Editing a nanobody against the endodeoxyribonuclease RusA

The surface that the nanobody covers is mostly one helix, with aromatic side chains lying beside acidic ones, together with neighbouring loops and a short piece of strand. It belongs to the crossover junction endodeoxyribonuclease RusA from Fastidiosibacteraceae. Every structure and binding change described here is a computational prediction, not an observation.

Target sequence: MQYAFTTDYPPSVNNLYVTTKSGKKCLSKRHVKFRNQLYFDAVEQCGRVIKPITGDAKLIVLLSPPDNRVRDVDNALKSLFDGIKKARMINDDSQIKTLYVRMLAKKRGGSCSVKIKAIGASEHD

Starting nanobody: QVQLQESGGGLVQAGGSLRLSCAGSGRNLSTYAMAWFRQAPGKEREFVSSISSDGSQTVYRDSVKGRFTIARDNAANAVYLQMNSLKPEDTAVYYCAARNRSESSAYWGQGTQVTVSS

Folding the sequences together gives this model.
Amino acid sequence: MQYAFTTDYPPSVNNLYVTTKSGKKCLSKRHVKFRNQLYFDAVEQCGRVIKPITGDAKLIVLLSPPDNRVRDVDNALKSLFDGIKKARMINDDSQIKTLYVRMLAKKRGGSCSVKIKAIGASEHD
Amino acid sequence: QVQLQESGGGLVQAGGSLRLSCAGSGRNLSTYAMAWFRQAPGKEREFVSSISSDGSQTVYRDSVKGRFTIARDNAANAVYLQMNSLKPEDTAVYYCAARNRSESSAYWGQGTQVTVSS
């Protein structure tokens, strides 16, 4: 089982929560928008209902940032993993046993290419 | 820019039917894939149905397959969701969405409430 799609550049973990006027922490509107858009992109590009990978998974991520500012590769991963889970591609982040992430050259507007696939026993080796 | 306005929601008894409409303005929807999502209070937004830009591919969430039908009318710049055999678990705010991968963002409507009483 495998899903492949392109979506927006994920928001930084630094902007994940905001503090409301009552003092409570809420998921930022930017993150909520991102995970809803990721879900739509996954369904539309895969052309089918998303069903969770139930075993171990391999995740390949290619990041195309929107500009030349220096960025840590891992700042985008928290939002991306949350989006993948909320789109029902996995049940738990612990299923991701192999992760490949590469920062590519900038692209106007930014983008994120995602491939996630189930791992067979031979691929663990 | 594309603006989307959902309509046709309301209160209906279980087993009843509703037809949701999503009217587009600003741009022609003919190059956009269209989808319906829904969100019940306290729950995550979930996919309901989608239709490709040319109408040739449709996808349905398993729990609505056979009961719901998505259709598009590009001349009317609209997409529809016919909902039959409604169940209380279909109660949610229904959102229309439009996506063209040549653009950086999807467009979302503000939603229409559907309430199915038992």

Numbering runs sequentially along each chain, not by an antibody scheme. At the start, the binder's A35, F37, A97 and W108 surround target F40, its F47 lies against target Y39 and V43, and its CDR3 loop reaches target D8, Q37 and D41. Each trial alters the template, meaning the best design so far, and is compared with it. Edited residues always belong to the binder, and the residues they touch to the target.

Problem 1. In CDR3, A97 rests on F40, A98 grazes it, and R99 forms salt bridges with D8 and D41 while lying against Q37 and F40. What do A97G, A98P and R99P do together?

Solution. The predicted effect is strongly negative, and the model cannot place the binder reliably. Removing the positive charge and forcing two prolines into the loop could each be costly, but the edits cannot be separated.

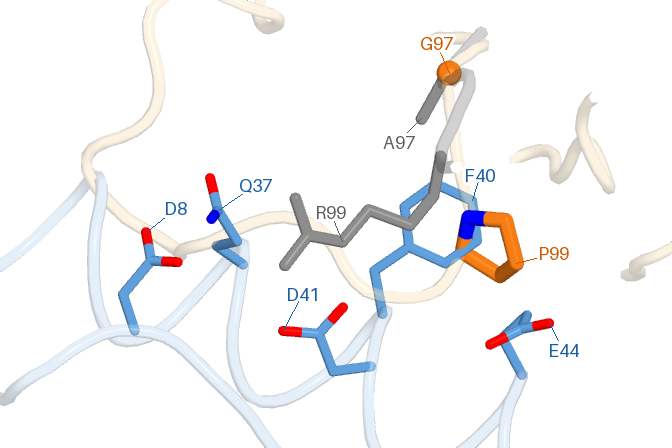
R99P and A97G overlaid on the earlier pose near target D8, F40 and D41, with old side chains gray, new ones orange and target residues blue. Only one of the repeated predictions is pictured each time, with dashes for its possible hydrogen bonds; the text goes by what most predictions agree on, which may be fewer bonds.

Problem 2. A33 in CDR1 touches target E44, V59 in CDR2 sits against G47, R48 and V49, and the backbone of S104 in CDR3 hydrogen-bonds to Q37. How do A33Y, V59P and S104R fare?

Solution. Together they have a large negative predicted effect, leaving no trustworthy pose. Two small residues become bulky and proline may distort the backbone at 59, so several causes are plausible.

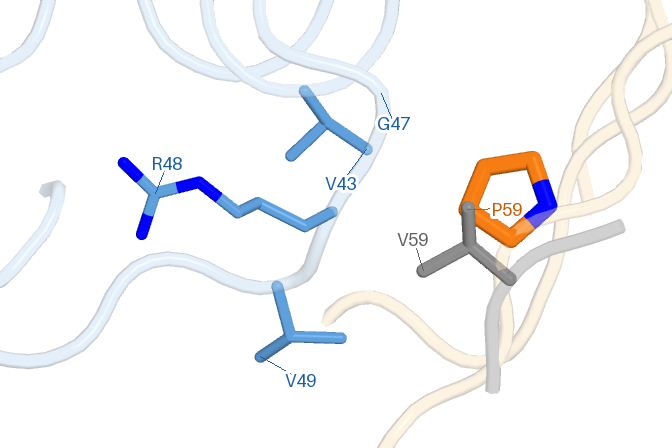
V59P beside target V43, G47, R48 and V49.

Problem 3. A33 offers only a methyl group to the acidic target E44. What happens with A33K alone?

Solution. The predicted effect is sharply negative, with no dependable placement. Opposite charges can attract, but this position probably lacks room for a long lysine.

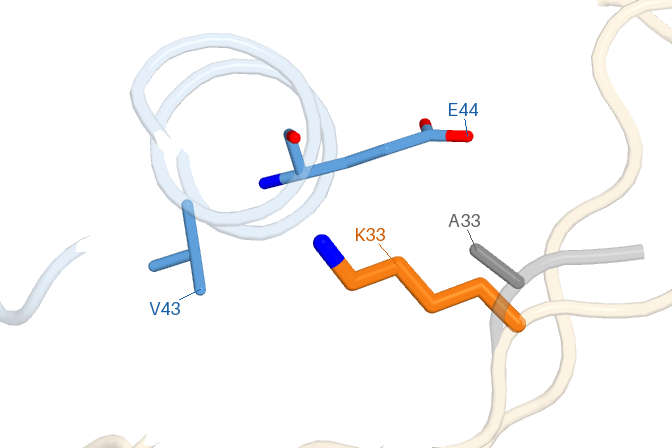
A33K beside target V43 and E44.

Problem 4. Within CDR3, R99 pairs with D8 and D41, R101 touches T6, and S104 bonds to Q37. What follows from R99P, R101Y and S104Y?

Solution. No convincing complex emerges, and the predicted effect is heavily negative. Taking two positive charges away from an acidic surface is a likely cause, though the proline and the added rings could also interfere.

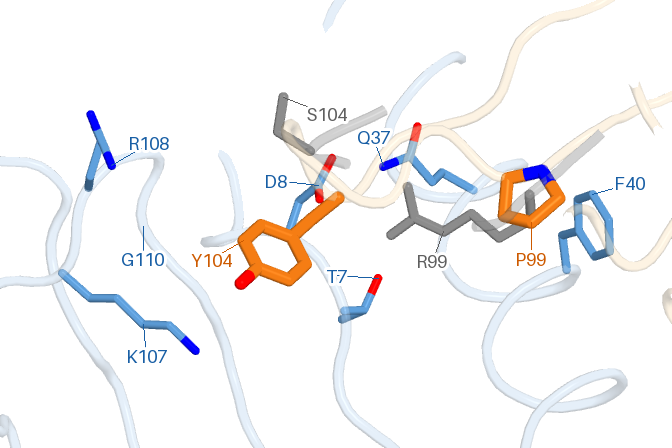
S104Y and R99P overlaid on the earlier pose near target D8, Q37, F40 and R108.

Problem 5. R99 bridges D8 and D41, R101 meets T6, and A106 in CDR3 lies against Q37, bonding to it through the backbone. What about R99N, R101H and A106E?

Solution. The predicted effect is negative. N99 stays on F40 and hydrogen-bonds to Q37, D41 and target E44, while H101 touches D41 and bonds to E44 and Q45. However, the salt bridges at 99 are gone, and E106 brings a negative charge close to D8. The new hydrogen bonds apparently fail to offset the poorer charge match.

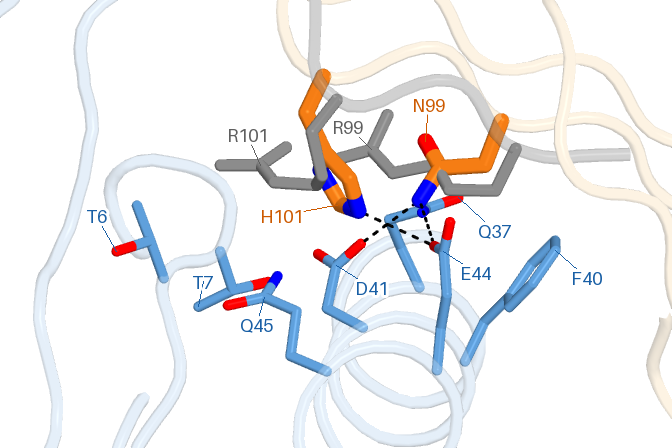
R99N and R101H near target Q37, D41, E44 and Q45.

Problem 6. S50 in CDR2 only brushes V43. What does S50R do?

Solution. This single edit has a strongly negative predicted effect, and the binder's position becomes uncertain. Arginine may be too large here, or poorly suited to the nonpolar V43. A light contact need not mean spare room.

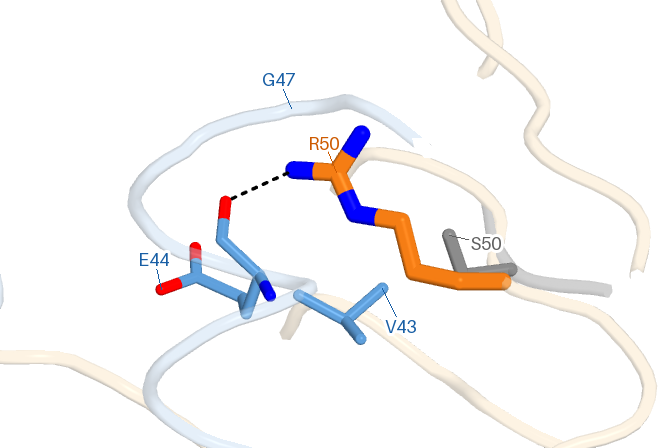
S50R near target V43, E44 and G47.

Problem 7. S105 in CDR3 makes glancing contact with D8 and Q37. How does S105L compare?

Solution. The predicted effect is about neutral. Leucine merely skims Q37, apparently finding no nonpolar patch to cover. Elsewhere, binder R45 leaves target N36, and binder R61 is no longer near the like charge of target R88. The template keeps its serine.

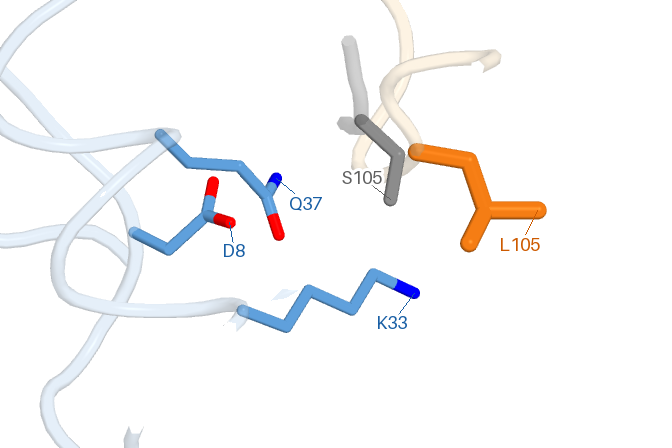
S105L near target D8, K33 and Q37.

Problem 8. Framework-adjacent A35 in CDR1 and A97 in CDR3 both press on F40, while S105 sits at the rim. What comes of A35V, A97V and S105L?

Solution. The predicted effect is very negative, without a reliable pose. Since S105L alone is neutral, suspicion falls on the valines. Either or both may fill space that the F40 ring needs.

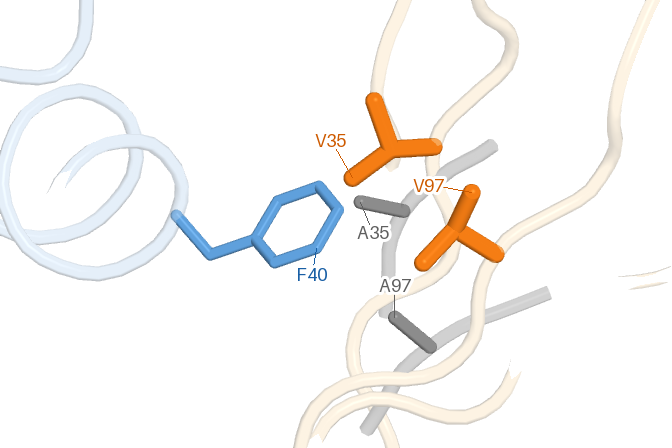
A35V and A97V beside target F40.

Problem 9. A33 sits against target E44. What is the result of A33P?

Solution. The predicted effect is positive, and P33 enters the template. Proline keeps the E44 contact and also reaches F40. Its compact ring plausibly fills a small gap and steadies CDR1, where a long lysine would not fit. CDR3 contacts shift too: R101 gains a salt bridge with D41 and S104 bonds to the backbone of G109, although A106 loses its backbone bond to Q37.

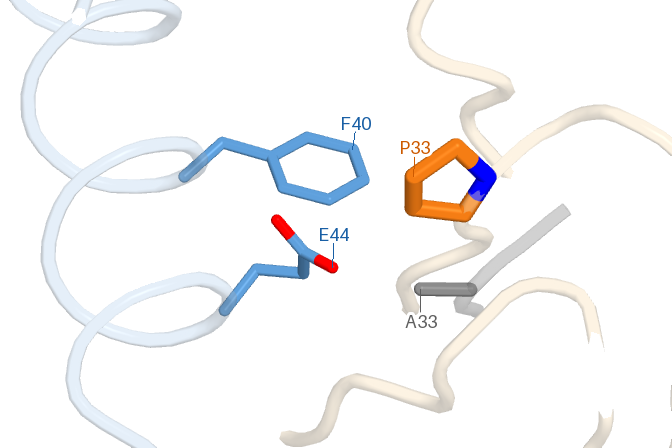
A33P beside target F40 and E44.

Problem 10. P33 touches F40 and target E44, its neighbour M34 hardly reaches F40, and N100 in CDR3 has no lasting contact. What do P33A, M34R and N100S bring?

Solution. Here the predicted effect is negative. A33 still touches both partners, and the other two positions gain nothing, but R101 loses D41 and R99 comes away from Q37. This fits a role for proline in supporting the CDR3 arrangement, though the other edits may contribute.

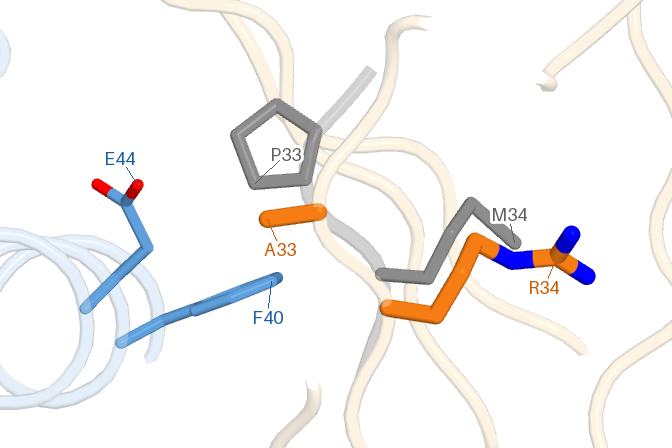
P33A and M34R near target F40 and E44.

Problem 11. In CDR3, N100 has no steady partner, S105 skims D8 and Q37, and A106 rests on Q37. How do N100D, S105R and A106T perform?

Solution. Their predicted effect is positive, and all three join the template. T106 lies against Q37 and hydrogen-bonds to it through both backbone and side chain, a natural match of hydroxyl and amide. D100 has no steady contact and R105 only grazes Q37, while binder E103 gains a salt bridge with target R108. Threonine offers the most direct explanation, but it is not tested alone.

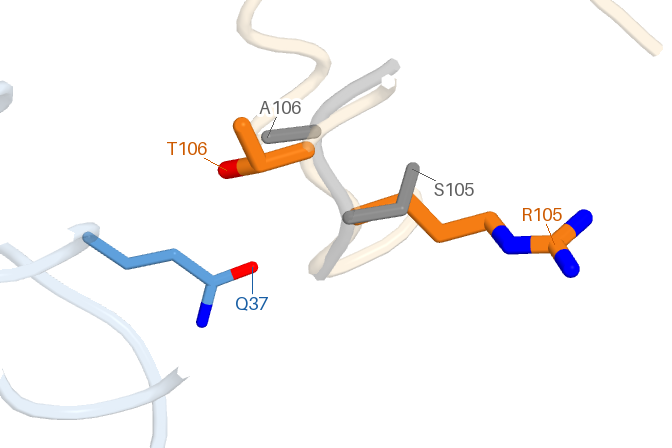
A106T and S105R beside target Q37.

Problem 12. P33 meets F40 and target E44, A98 has no stable contact, and S104 now hydrogen-bonds to the backbone of G109 and G110. What happens with P33V, A98S and S104L?

Solution. A large negative effect is predicted, with no credible pose. Leucine lacks the hydroxyl that suits this glycine loop, and valine lacks proline's backbone constraint. Either loss could matter.

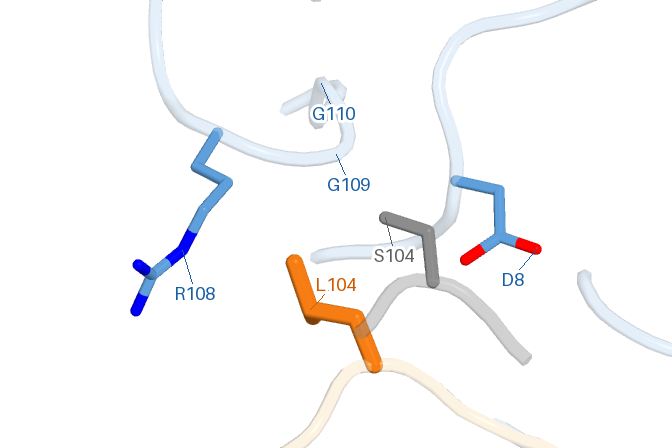
S104L near target D8, R108, G109 and G110.

Problem 13. P33 lies on F40 and target E44, S52 in CDR2 brushes E44, and R101 now forms salt bridges with D41 and E44 while touching Q45. What do P33S, S52F and R101D do?

Solution. The model finds no secure placement, and the predicted effect is steeply negative. Aspartate would face two acidic residues, making repulsion likely, though the lost proline and bulky phenylalanine may share responsibility.

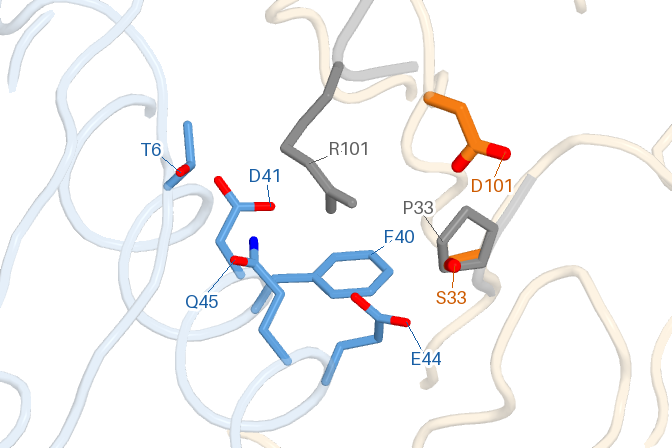
R101D and P33S overlaid on the earlier pose near target F40, D41, E44 and Q45.

Problem 14. P33 and S52 both border target E44, with P33 also on F40, and S102 in CDR3 lightly touches R108. How about P33I, S52G and S102Y?

Solution. The predicted effect is strongly negative, and the pose is unresolved. Isoleucine might crowd position 33, as lysine seems to, but the contacts do not reveal which edit is responsible.

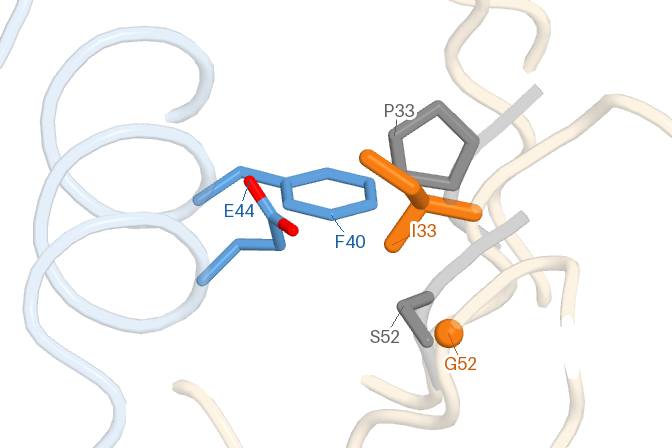
P33I and S52G near target F40 and E44.

Problem 15. R99 pairs with D8 and D41, R101 with D41 and target E44, and E103 with R108. What follows when R99I, R101E and E103D are combined?

Solution. The predicted effect is severely negative, leaving no reliable complex. One positive charge is removed and another reversed opposite an acidic patch, which probably outweighs the shortening at 103.

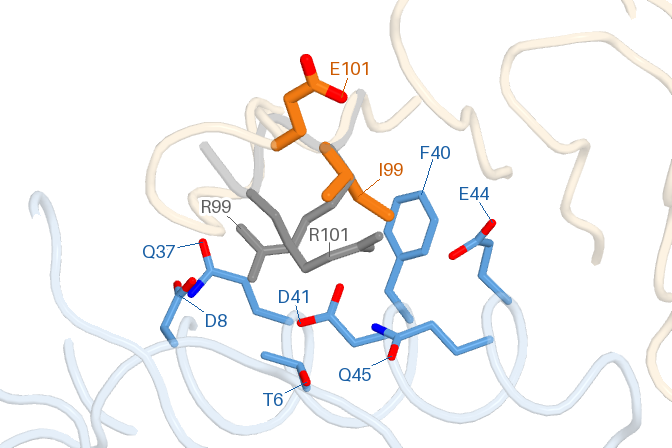
R99I and R101E overlaid on the earlier pose near target D8, D41 and E44.

Problem 16. P33 contacts F40 and target E44, Q57 in CDR2 just reaches E44, and R99 bridges D8 and D41. What is the outcome of P33V, Q57K and R99Q?

Solution. These give a large negative predicted effect and no settled pose. Two well-connected residues change at once, so little can be learned about the lysine.

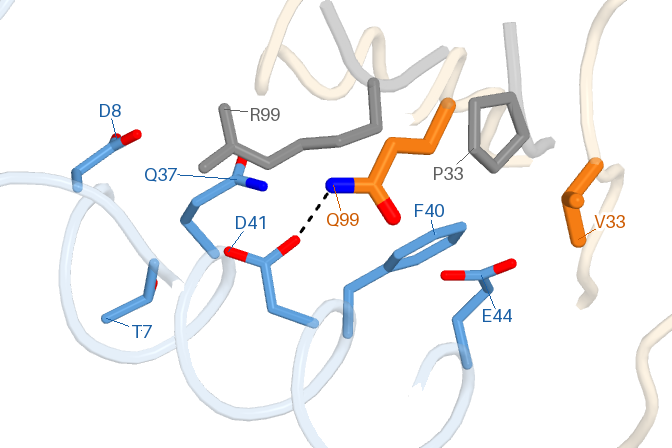
R99Q and P33V near target D8, F40, D41 and E44.

Problem 17. Besides its salt bridges with D8 and D41, R99 lies along Q37 and F40. What does R99Q do by itself?

Solution. The predicted effect is strongly negative, again without a dependable pose. Glutamine can form hydrogen bonds but lacks arginine's charge and reach, which likely matter here. This edit would suffice to explain trial 16. Asparagine retains a pose in trial 5, with different companion edits, but that design also falls behind its template.

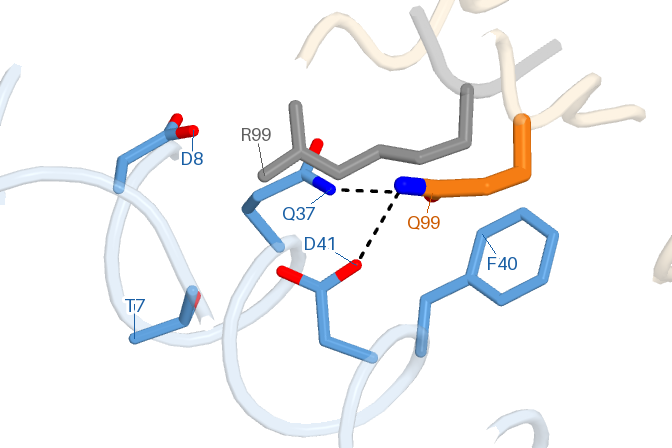
R99Q near target D8, Q37, F40 and D41.

The best design is the template from trial 11, carrying A33P, N100D, S105R and A106T. It is predicted to bind far better than the starting nanobody, with moderate confidence in the modelled interface.

Final sequence: QVQLQESGGGLVQAGGSLRLSCAGSGRNLSTYPMAWFRQAPGKEREFVSSISSDGSQTVYRDSVKGRFTIARDNAANAVYLQMNSLKPEDTAVYYCAARDRSESRTYWGQGTQVTVSS

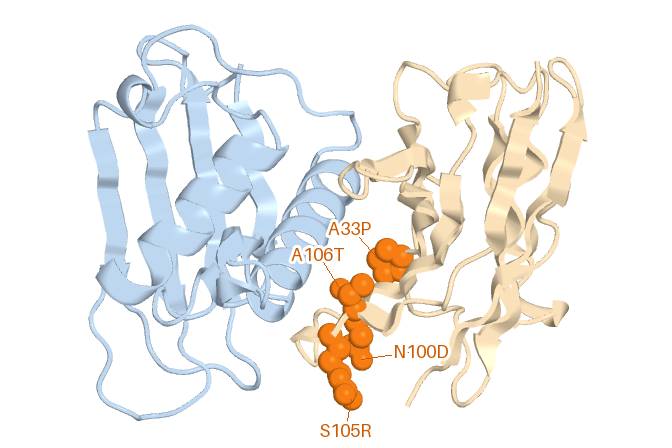
The final complex, with the target pale blue, the binder pale orange and side chains that differ from the start as orange spheres.

The predictions favor a close nonpolar fit around target F40: proline at binder position 33, alanines at 35 and 97, and framework F37. Binder F47 covers target Y39 and V43, V59 covers the target loop from G47 to V49, and W108 rests on target N36.

They also favor matched charges, with binder R99 and R101 facing target D8, D41 and E44, binder E103 facing target R108, and the binder's own E44 facing target R35. Small hydroxyl side chains suit the edges, serine at 104 against the target's glycine loop and threonine at 106 against target Q37.

The modelled results argue against long side chains at 33 and 50 and against giving up arginine at 99. With less certainty, because those edits come in groups, they also disfavor extra bulk at 35, 97 and 104, and acidic residues at 101 or 106, next to the target's own negative charges.